A binder for this site on a Vibrio acetyltransferase faces mixed chemistry: a glycine-rich loop with exposed backbone, a helix bearing valines and tyrosines, and positively charged side chains around both. The binder here is an antibody Fv. All structures and binding effects described are computed rather than measured.

Target sequence: MTNFKHDEDQGRYQVEVAPNQWAHLDYSAQGEVLAITHTFVPDELRGQGCGKVLMETVLKDMEASGKKVKPICSYAVVYLQRQTQWQHLLAN

Starting design: VH: QVQLVQSGAEVKKPGASVKVSCKASGYTFTNAEINWVRQATGQGLEWMGWIDLEDGGTGYAQKFQGRVTMTRNTSISTAYMELSSLRSEDTAVYYCARLDLDDLPLTLKYWGQGTTVTVSS VL: QSVLTQPPSVSAAPGQKVTISCSGSSSNIGYFGVSWYQQLPGTAPKLLIYDNNKRPSGIPDRFSGSKSGTSATLGITGLQTGDEADYYCGTWDSELGPAIVFGGGTKLTVL

Here is the predicted structure of the unmutated complex.
Amino acid sequence: MTNFKHDEDQGRYQVEVAPNQWAHLDYSAQGEVLAITHTFVPDELRGQGCGKVLMETVLKDMEASGKKVKPICSYAVVYLQRQTQWQHLLAN
Amino acid sequence: QVQLVQSGAEVKKPGASVKVSCKASGYTFTNAEINWVRQATGQGLEWMGWIDLEDGGTGYAQKFQGRVTMTRNTSISTAYMELSSLRSEDTAVYYCARLDLDDLPLTLKYWGQGTTVTVSS
Amino acid sequence: QSVLTQPPSVSAAPGQKVTISCSGSSSNIGYFGVSWYQQLPGTAPKLLIYDNNKRPSGIPDRFSGSKSGTSATLGITGLQTGDEADYYCGTWDSELGPAIVFGGGTKLTVL
Repeated sequence: MTNFKHDEDQGRYQVEVAPNQWAHLDYSAQGEVLAITHTFVPDELRGQGCGKVLMETVLKDMEASGKKVKPICSYAVVYLQRQTQWQHLLAN
Repeated sequence: QVQLVQSGAEVKKPGASVKVSCKASGYTFTNAEINWVRQATGQGLEWMGWIDLEDGGTGYAQKFQGRVTMTRNTSISTAYMELSSLRSEDTAVYYCARLDLDDLPLTLKYWGQGTTVTVSS
Repeated sequence: QSVLTQPPSVSAAPGQKVTISCSGSSSNIGYFGVSWYQQLPGTAPKLLIYDNNKRPSGIPDRFSGSKSGTSATLGITGLQTGDEADYYCGTWDSELGPAIVFGGGTKLTVL
């Protein structure tokens, strides 16, 4: 189980991508559409799959919450273009 | 160290298919993509598409949609690119290149040695 | 032709500096970081620069990169005969689907 916190008021997910190492994702809500605006993974964790842990954890929670997703930041754009299992979440 | 080793050169007739393999070593197969890039003699690099090594998801450049199929076999750490209905203009060196999904922006850091495919009648 | 535009060739003497330009659009260079690749004759491309100006381990600091608007530049100082190669810029493109796009390549000749 991946530890995460969701601050819906601020539009932020925080995900423990490694022991005591946290990544985060910011979004803005537009009704039932969550526009992903920023992602952060600590530089020292680069190349260890932490960005995938972040995105998979967040997208799974957004899907369970019945949300649609709009990728705004460049990482989210590329991720959702590449990870076809999540493309059903894309907002029109 | 990640190393990509591709299958040997191929000579094909028009209308045939070719399947190029790309074997990864160094046990970094998961959490990455293999992207396929070709280069005709004296010409530039042309991106063909990608395959996600974990779940097998693919995306193809529009030019190759309908003619290219990318697959992988995780048990032997090998990706494949198959191009069908070959034409003389498909004569090129075909490269596989690894992209780690955490490495944004674009970083094609590890490349195979290339596989020459010659299509002639 | 290629989505990103590069000059077909550049040349300079050993020890000098050259720059190689790469021109794109708001859907590629204007939106994503740019990478540069060196291709020595008969070999696969090798990553030189990523994220506009960052060097992977093992790339000497005489290779540099920059970006302004929709254009990117590779700089090479202290030219050596071993730098004679083809150089390609590359990036993502948001309008071409899940596409990687490259420049047409620039042949560097060291005289």

Numbering is sequential along each chain. Binder residues carry the prefix VH or VL, and unprefixed residues belong to the target.

## Candidate 1: VL 92

Consider VL W92->D in CDR-L3. Predicted affinity is neither raised nor lowered relative to the starting design. Tryptophan lies against V78 and R82, whereas aspartate reaches only V78. New contacts from VH L106 to V78 and VL F32 to V77 may compensate.

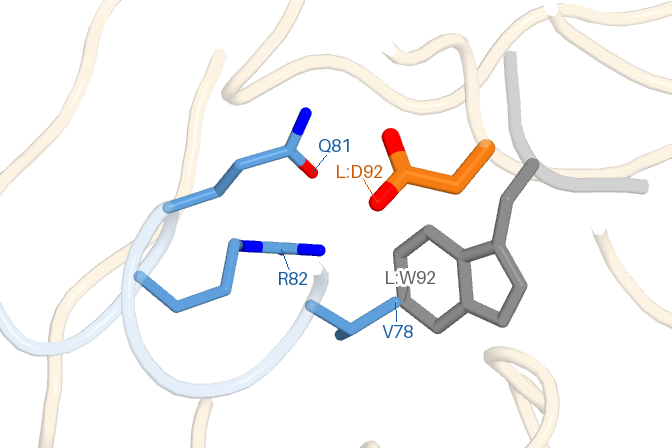
VL W92->D is shown with the old side chain gray, the new one orange, and target V78, Q81 and R82 blue. The close-ups each come from a single predicted structure, whose polar contacts are dashed; the discussion ignores those that don't recur across predictions.

## Candidate 2: VL 31

In the model, VL Y31->F in CDR-L1 leaves the binder about as sticky as before. Removing the hydroxyl costs a hydrogen bond to the I72 backbone, and VH D52 loses its bond to Q83. The ring keeps S74 and adds V77, perhaps offsetting these losses.

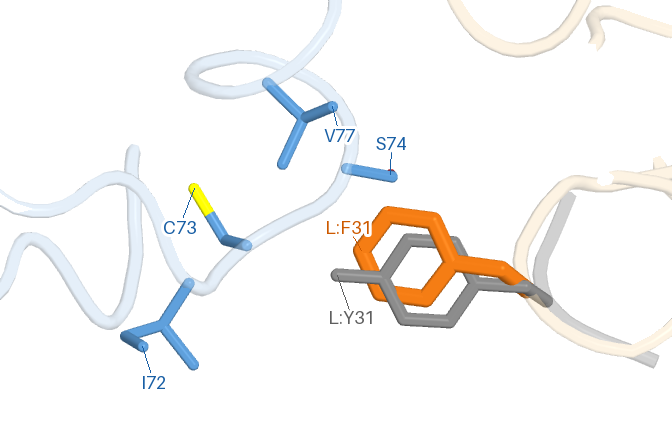
VL Y31->F is shown beside target I72, S74 and V77.

## Candidate 3: VH 31

The VH N31->E variant keeps its predicted affinity. This CDR-H1 asparagine rests against K52, but glutamate only grazes Q48 and G49, forming no salt bridge with the lysine.

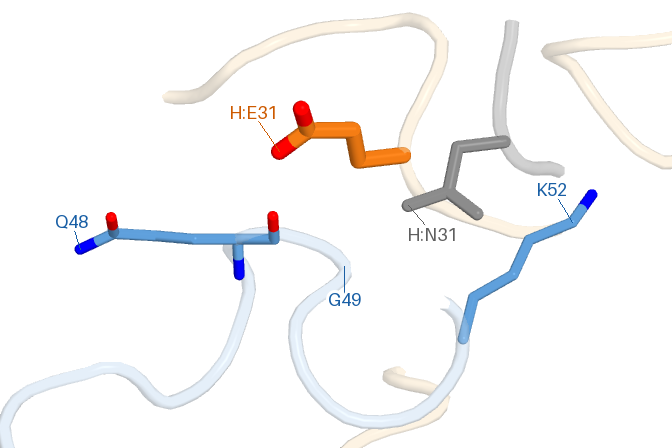
VH N31->E is shown with target Q48, G49 and K52.

## Candidate 4: VH 102 and VL 92

Consider VH D102->P with VL W92->E. Computed affinity is lowered. The CDR-H3 aspartate hydrogen-bonds to the backbone from Q48 through K52, and the tryptophan contacts V78 and R82. The variant cannot be placed reliably, so its contacts are unknown. Proline, which is rigid and lacks an amide hydrogen, may disrupt backbone pairing, but neither mutation is isolated.

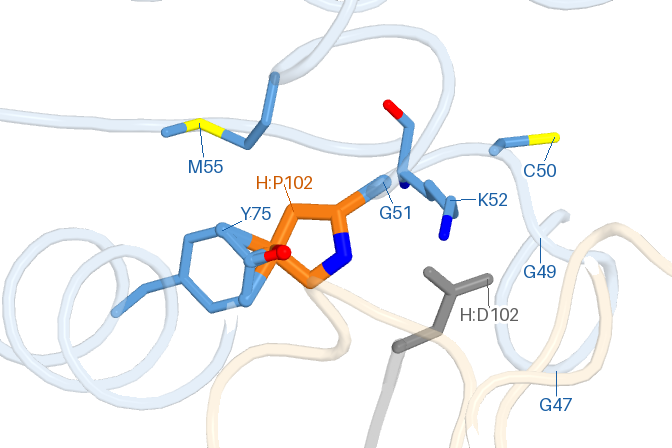
VH D102->P is shown near target G49, C50, G51 and K52.

## Candidate 5: VH 33

VH E33->L in CDR-H1 is predicted to make the binder no more or less sticky. Glutamate forms a salt bridge with R82, while leucine finds no lasting partner. The binder shifts, and VL Y31 leaves I72 and S74. VH D52 trades Q83 for a salt bridge with R82, possibly standing in for the glutamate.

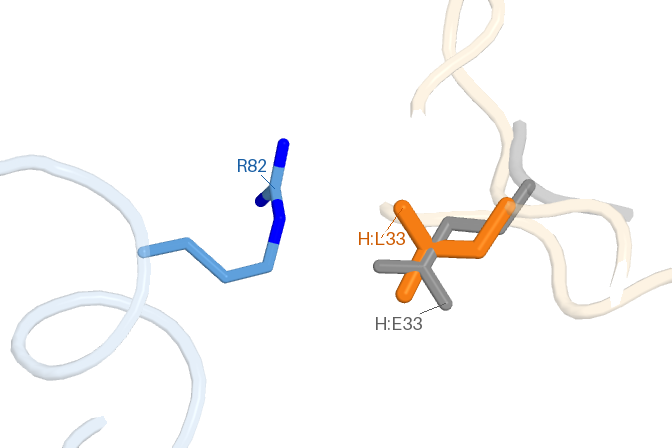
VH E33->L is shown at target R82, with the old binder overlaid on the new pose.

## Candidate 6: VL 97 and VL 98

The variant combining VL G97->S and VL P98->L gains predicted affinity and becomes the running best. Serine, like glycine, only brushes Q81. Leucine extends proline's contact with Q81 to V77 and V78, and its backbone hydrogen-bonds to R82. VH L104 and VH L106 also gain nonpolar contacts, although bonds to C50 and Q83 disappear. Fuller coverage of the helix is a plausible cause, but the two CDR-L3 mutations are not tested separately.

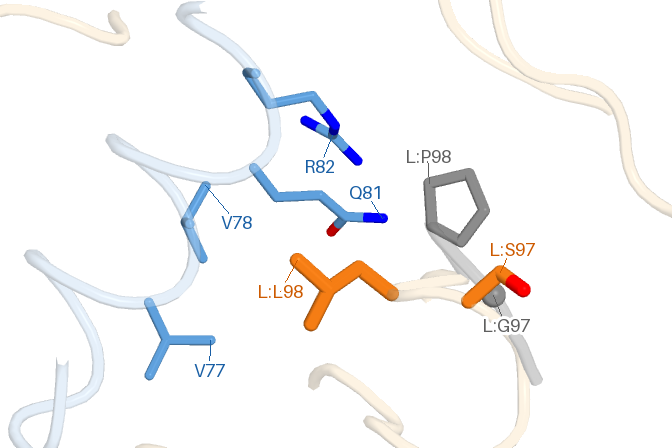
VL G97->S and VL P98->L are shown against target V77, V78, Q81 and R82, with the old binder overlaid on the new pose.

## Candidate 7: VH 104

Consider VH L104->D in CDR-H3. Relative to the running best, modelled affinity is about unchanged. Leucine touches V41 and Y75. Aspartate keeps Y75 and makes a backbone hydrogen bond to R46, which may balance the lost packing.

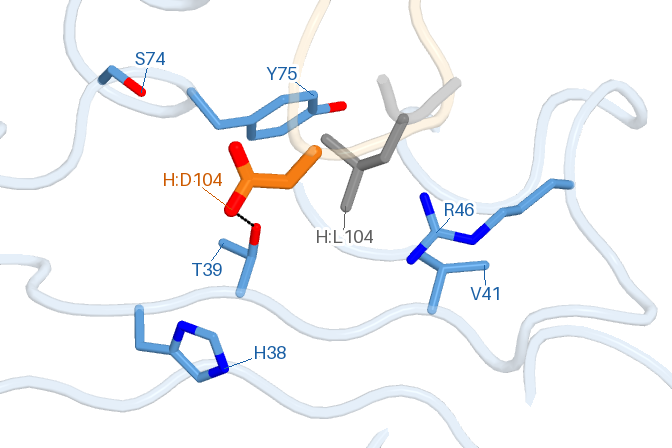
VH L104->D is shown among target V41, R46 and Y75.

## Candidate 8: VH 54 and VL 31

Together, VH E54->R and VL Y31->L render the binder less sticky in the model. In CDR-H2, a salt bridge with K52 gives way to two neighbouring positive charges. In CDR-L1, leucine loses tyrosine's bond to the I72 backbone and its contact with V77, only skimming S74. The pose shifts, and either mutation could be responsible.

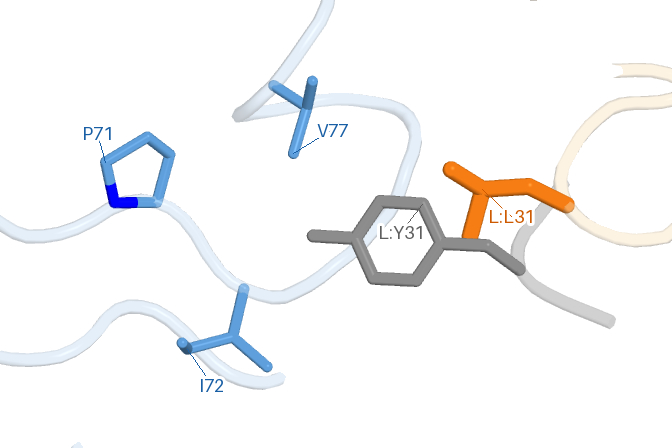
VL Y31->L is shown beside target P71, I72 and V77.

## Candidate 9: VH 102

The VH D102->L variant loses predicted affinity. Aspartate sits against G49 and K52 and pairs backbone to backbone with G51, whereas leucine retains only the K52 contact. Neighbouring VH L101 also loses its backbone bond to Y75, suggesting that a bulky side chain keeps CDR-H3 from seating closely.

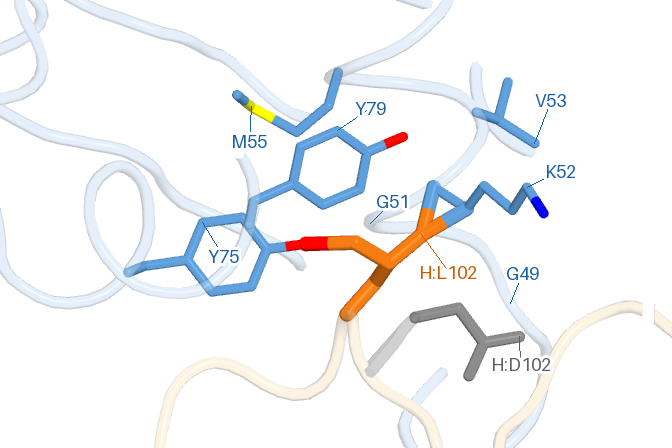
VH D102->L is shown with target G49, G51, K52 and Y75.

## Candidate 10: VH 103 and VL 98

Consider VH D103->V with VL L98->W. Computed affinity falls. In CDR-H3, valine exchanges aspartate's hydrogen bond to the G47 backbone for contacts with T39, V41 and Y75, while VH L104 loses V41. Tryptophan reaches the same partners as leucine despite its size. Either the rearranged loop or the extra bulk could explain the drop.

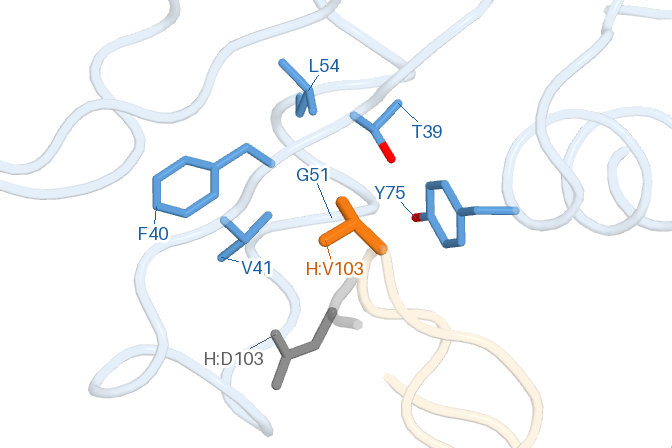
VH D103->V is shown near target T39, V41 and Y75, with the old binder overlaid on the new pose.

## Candidate 11: VH 106

VH L106->F in CDR-H3 leaves predicted stickiness much the same. The ring keeps leucine's contacts with Y75 and V78 and adds Y79, so touching more of the helix brings no evident benefit here.

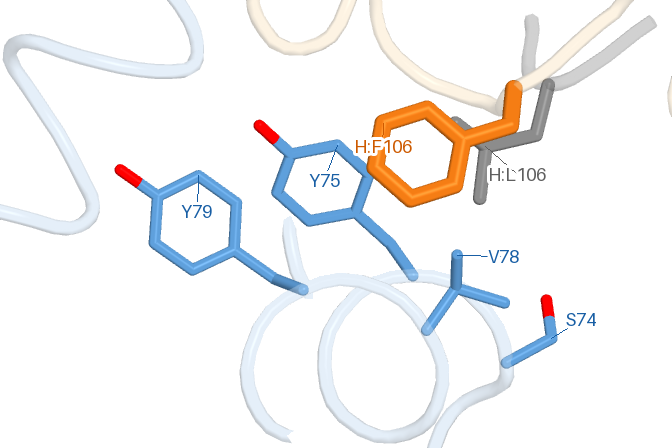
VH L106->F is shown against target Y75, V78 and Y79.

## Candidate 12: VH 102

The VH D102->G variant gains modelled affinity and is carried forward. Glycine gives up packing against G49 and K52, but backbone pairing spreads from G51 alone to C50, G51 and K52. A small, flexible residue probably lets the main chains approach, consistent with the poorer leucine and proline-containing candidates.

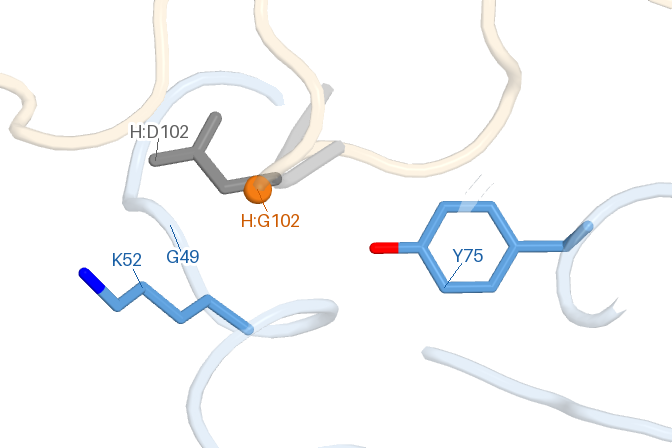
VH D102->G is shown with target G49, K52 and Y75.

## Candidate 13: VH 52

Consider VH D52->N in CDR-H2. Predicted affinity is raised, and the mutation joins the running best. Aspartate makes only glancing contact with Q83, as does the neutral asparagine with R82 and Q83. These contacts do not explain the gain.

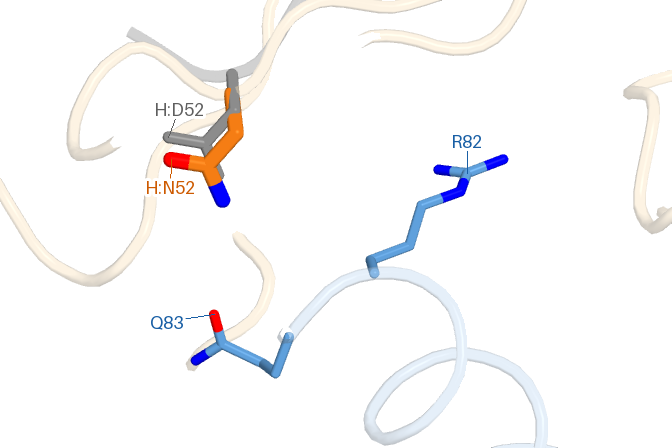
VH D52->N is shown beside target R82 and Q83.

## Candidate 14: VL 92

VL W92->F renders the binder stickier in the model and is retained. Phenylalanine keeps V78 and relinquishes R82. Aspartate does the same without benefit in an earlier background, so a compact nonpolar ring may be what suits the valine.

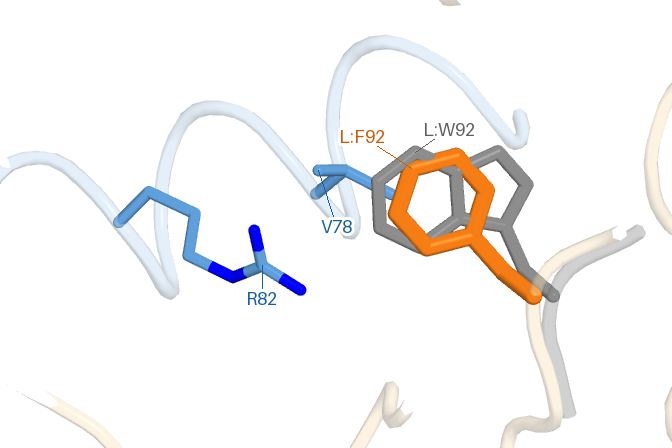
VL W92->F is shown with target V78 and R82.

## Candidate 15: VL 92

The VL F92->Y variant loses predicted affinity. Both rings contact V78, but other interactions of the running best disappear: VH N52 with Q83, VH L101 with Y79 and VH L104 with R46. The added hydroxyl may disturb the fit indirectly.

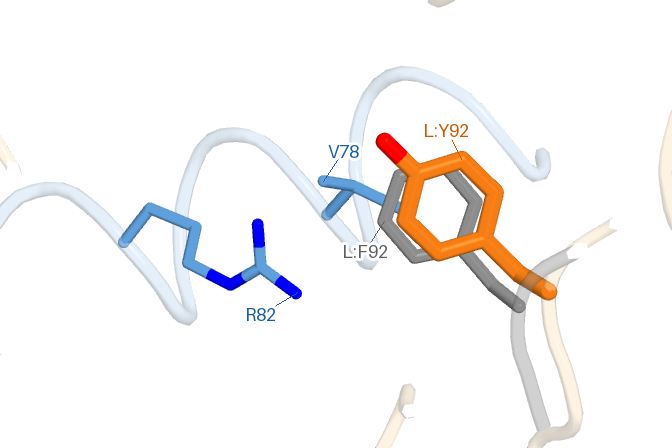
VL F92->Y is shown with target V78 and R82.

## Candidate 16: VH 33

Consider VH E33->D. Computed affinity is neither raised nor lowered, so glutamate stays. The shorter acid preserves the R82 salt bridge but not the accompanying packing. Hydrogen bonds from VH N52 to Q83 and VL L98 to R82 are lost without apparent cost.

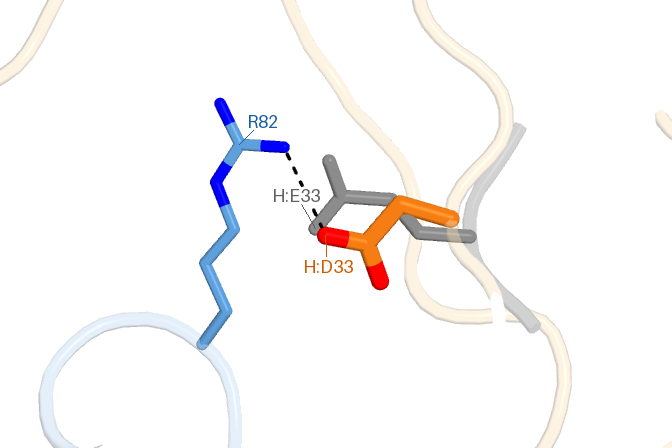
VH E33->D is shown at target R82.

## The final design

The overall best is candidate 14: VH: QVQLVQSGAEVKKPGASVKVSCKASGYTFTNAEINWVRQATGQGLEWMGWINLEDGGTGYAQKFQGRVTMTRNTSISTAYMELSSLRSEDTAVYYCARLDLGDLPLTLKYWGQGTTVTVSS VL: QSVLTQPPSVSAAPGQKVTISCSGSSSNIGYFGVSWYQQLPGTAPKLLIYDNNKRPSGIPDRFSGSKSGTSATLGITGLQTGDEADYYCGTFDSELSLAIVFGGGTKLTVL

It carries VH D52->N, VH D102->G, VL W92->F, VL G97->S and VL P98->L. Its interface is modelled with confidence, and it is predicted to bind far better than the starting design.

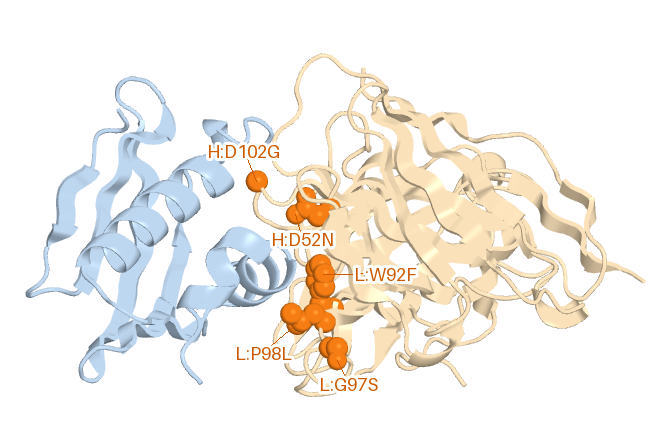
The final complex is shown with the target pale blue, the binder pale orange and the mutated side chains as orange spheres.

At the target's glycine-rich loop, the predictions favor glycine at VH 102, pairing with the C50 and G51 backbone. Along the helix they favor medium-sized nonpolar groups: phenylalanine at VL 92 against V78, and leucine at VL 98, together with VL S97, against V77 and Q81. At VH 52 they prefer asparagine, which hydrogen-bonds to Q83 and the R82 backbone in the final model.

The acids VH E33 and VH E54 pair with R82 and K52, respectively, although VH 33 also tolerates aspartate or leucine. VH 31, VH 104 and VH 106 accept the replacements tried, and VL 31 accepts tyrosine or phenylalanine.

The predictions argue against leucine at VH 102 and tyrosine at VL 92. On the weaker evidence of paired mutations, they also disfavor proline at VH 102 with glutamate at VL 92, a positive charge facing K52 with loss of the VL 31 ring, and valine at VH 103 with tryptophan at VL 98.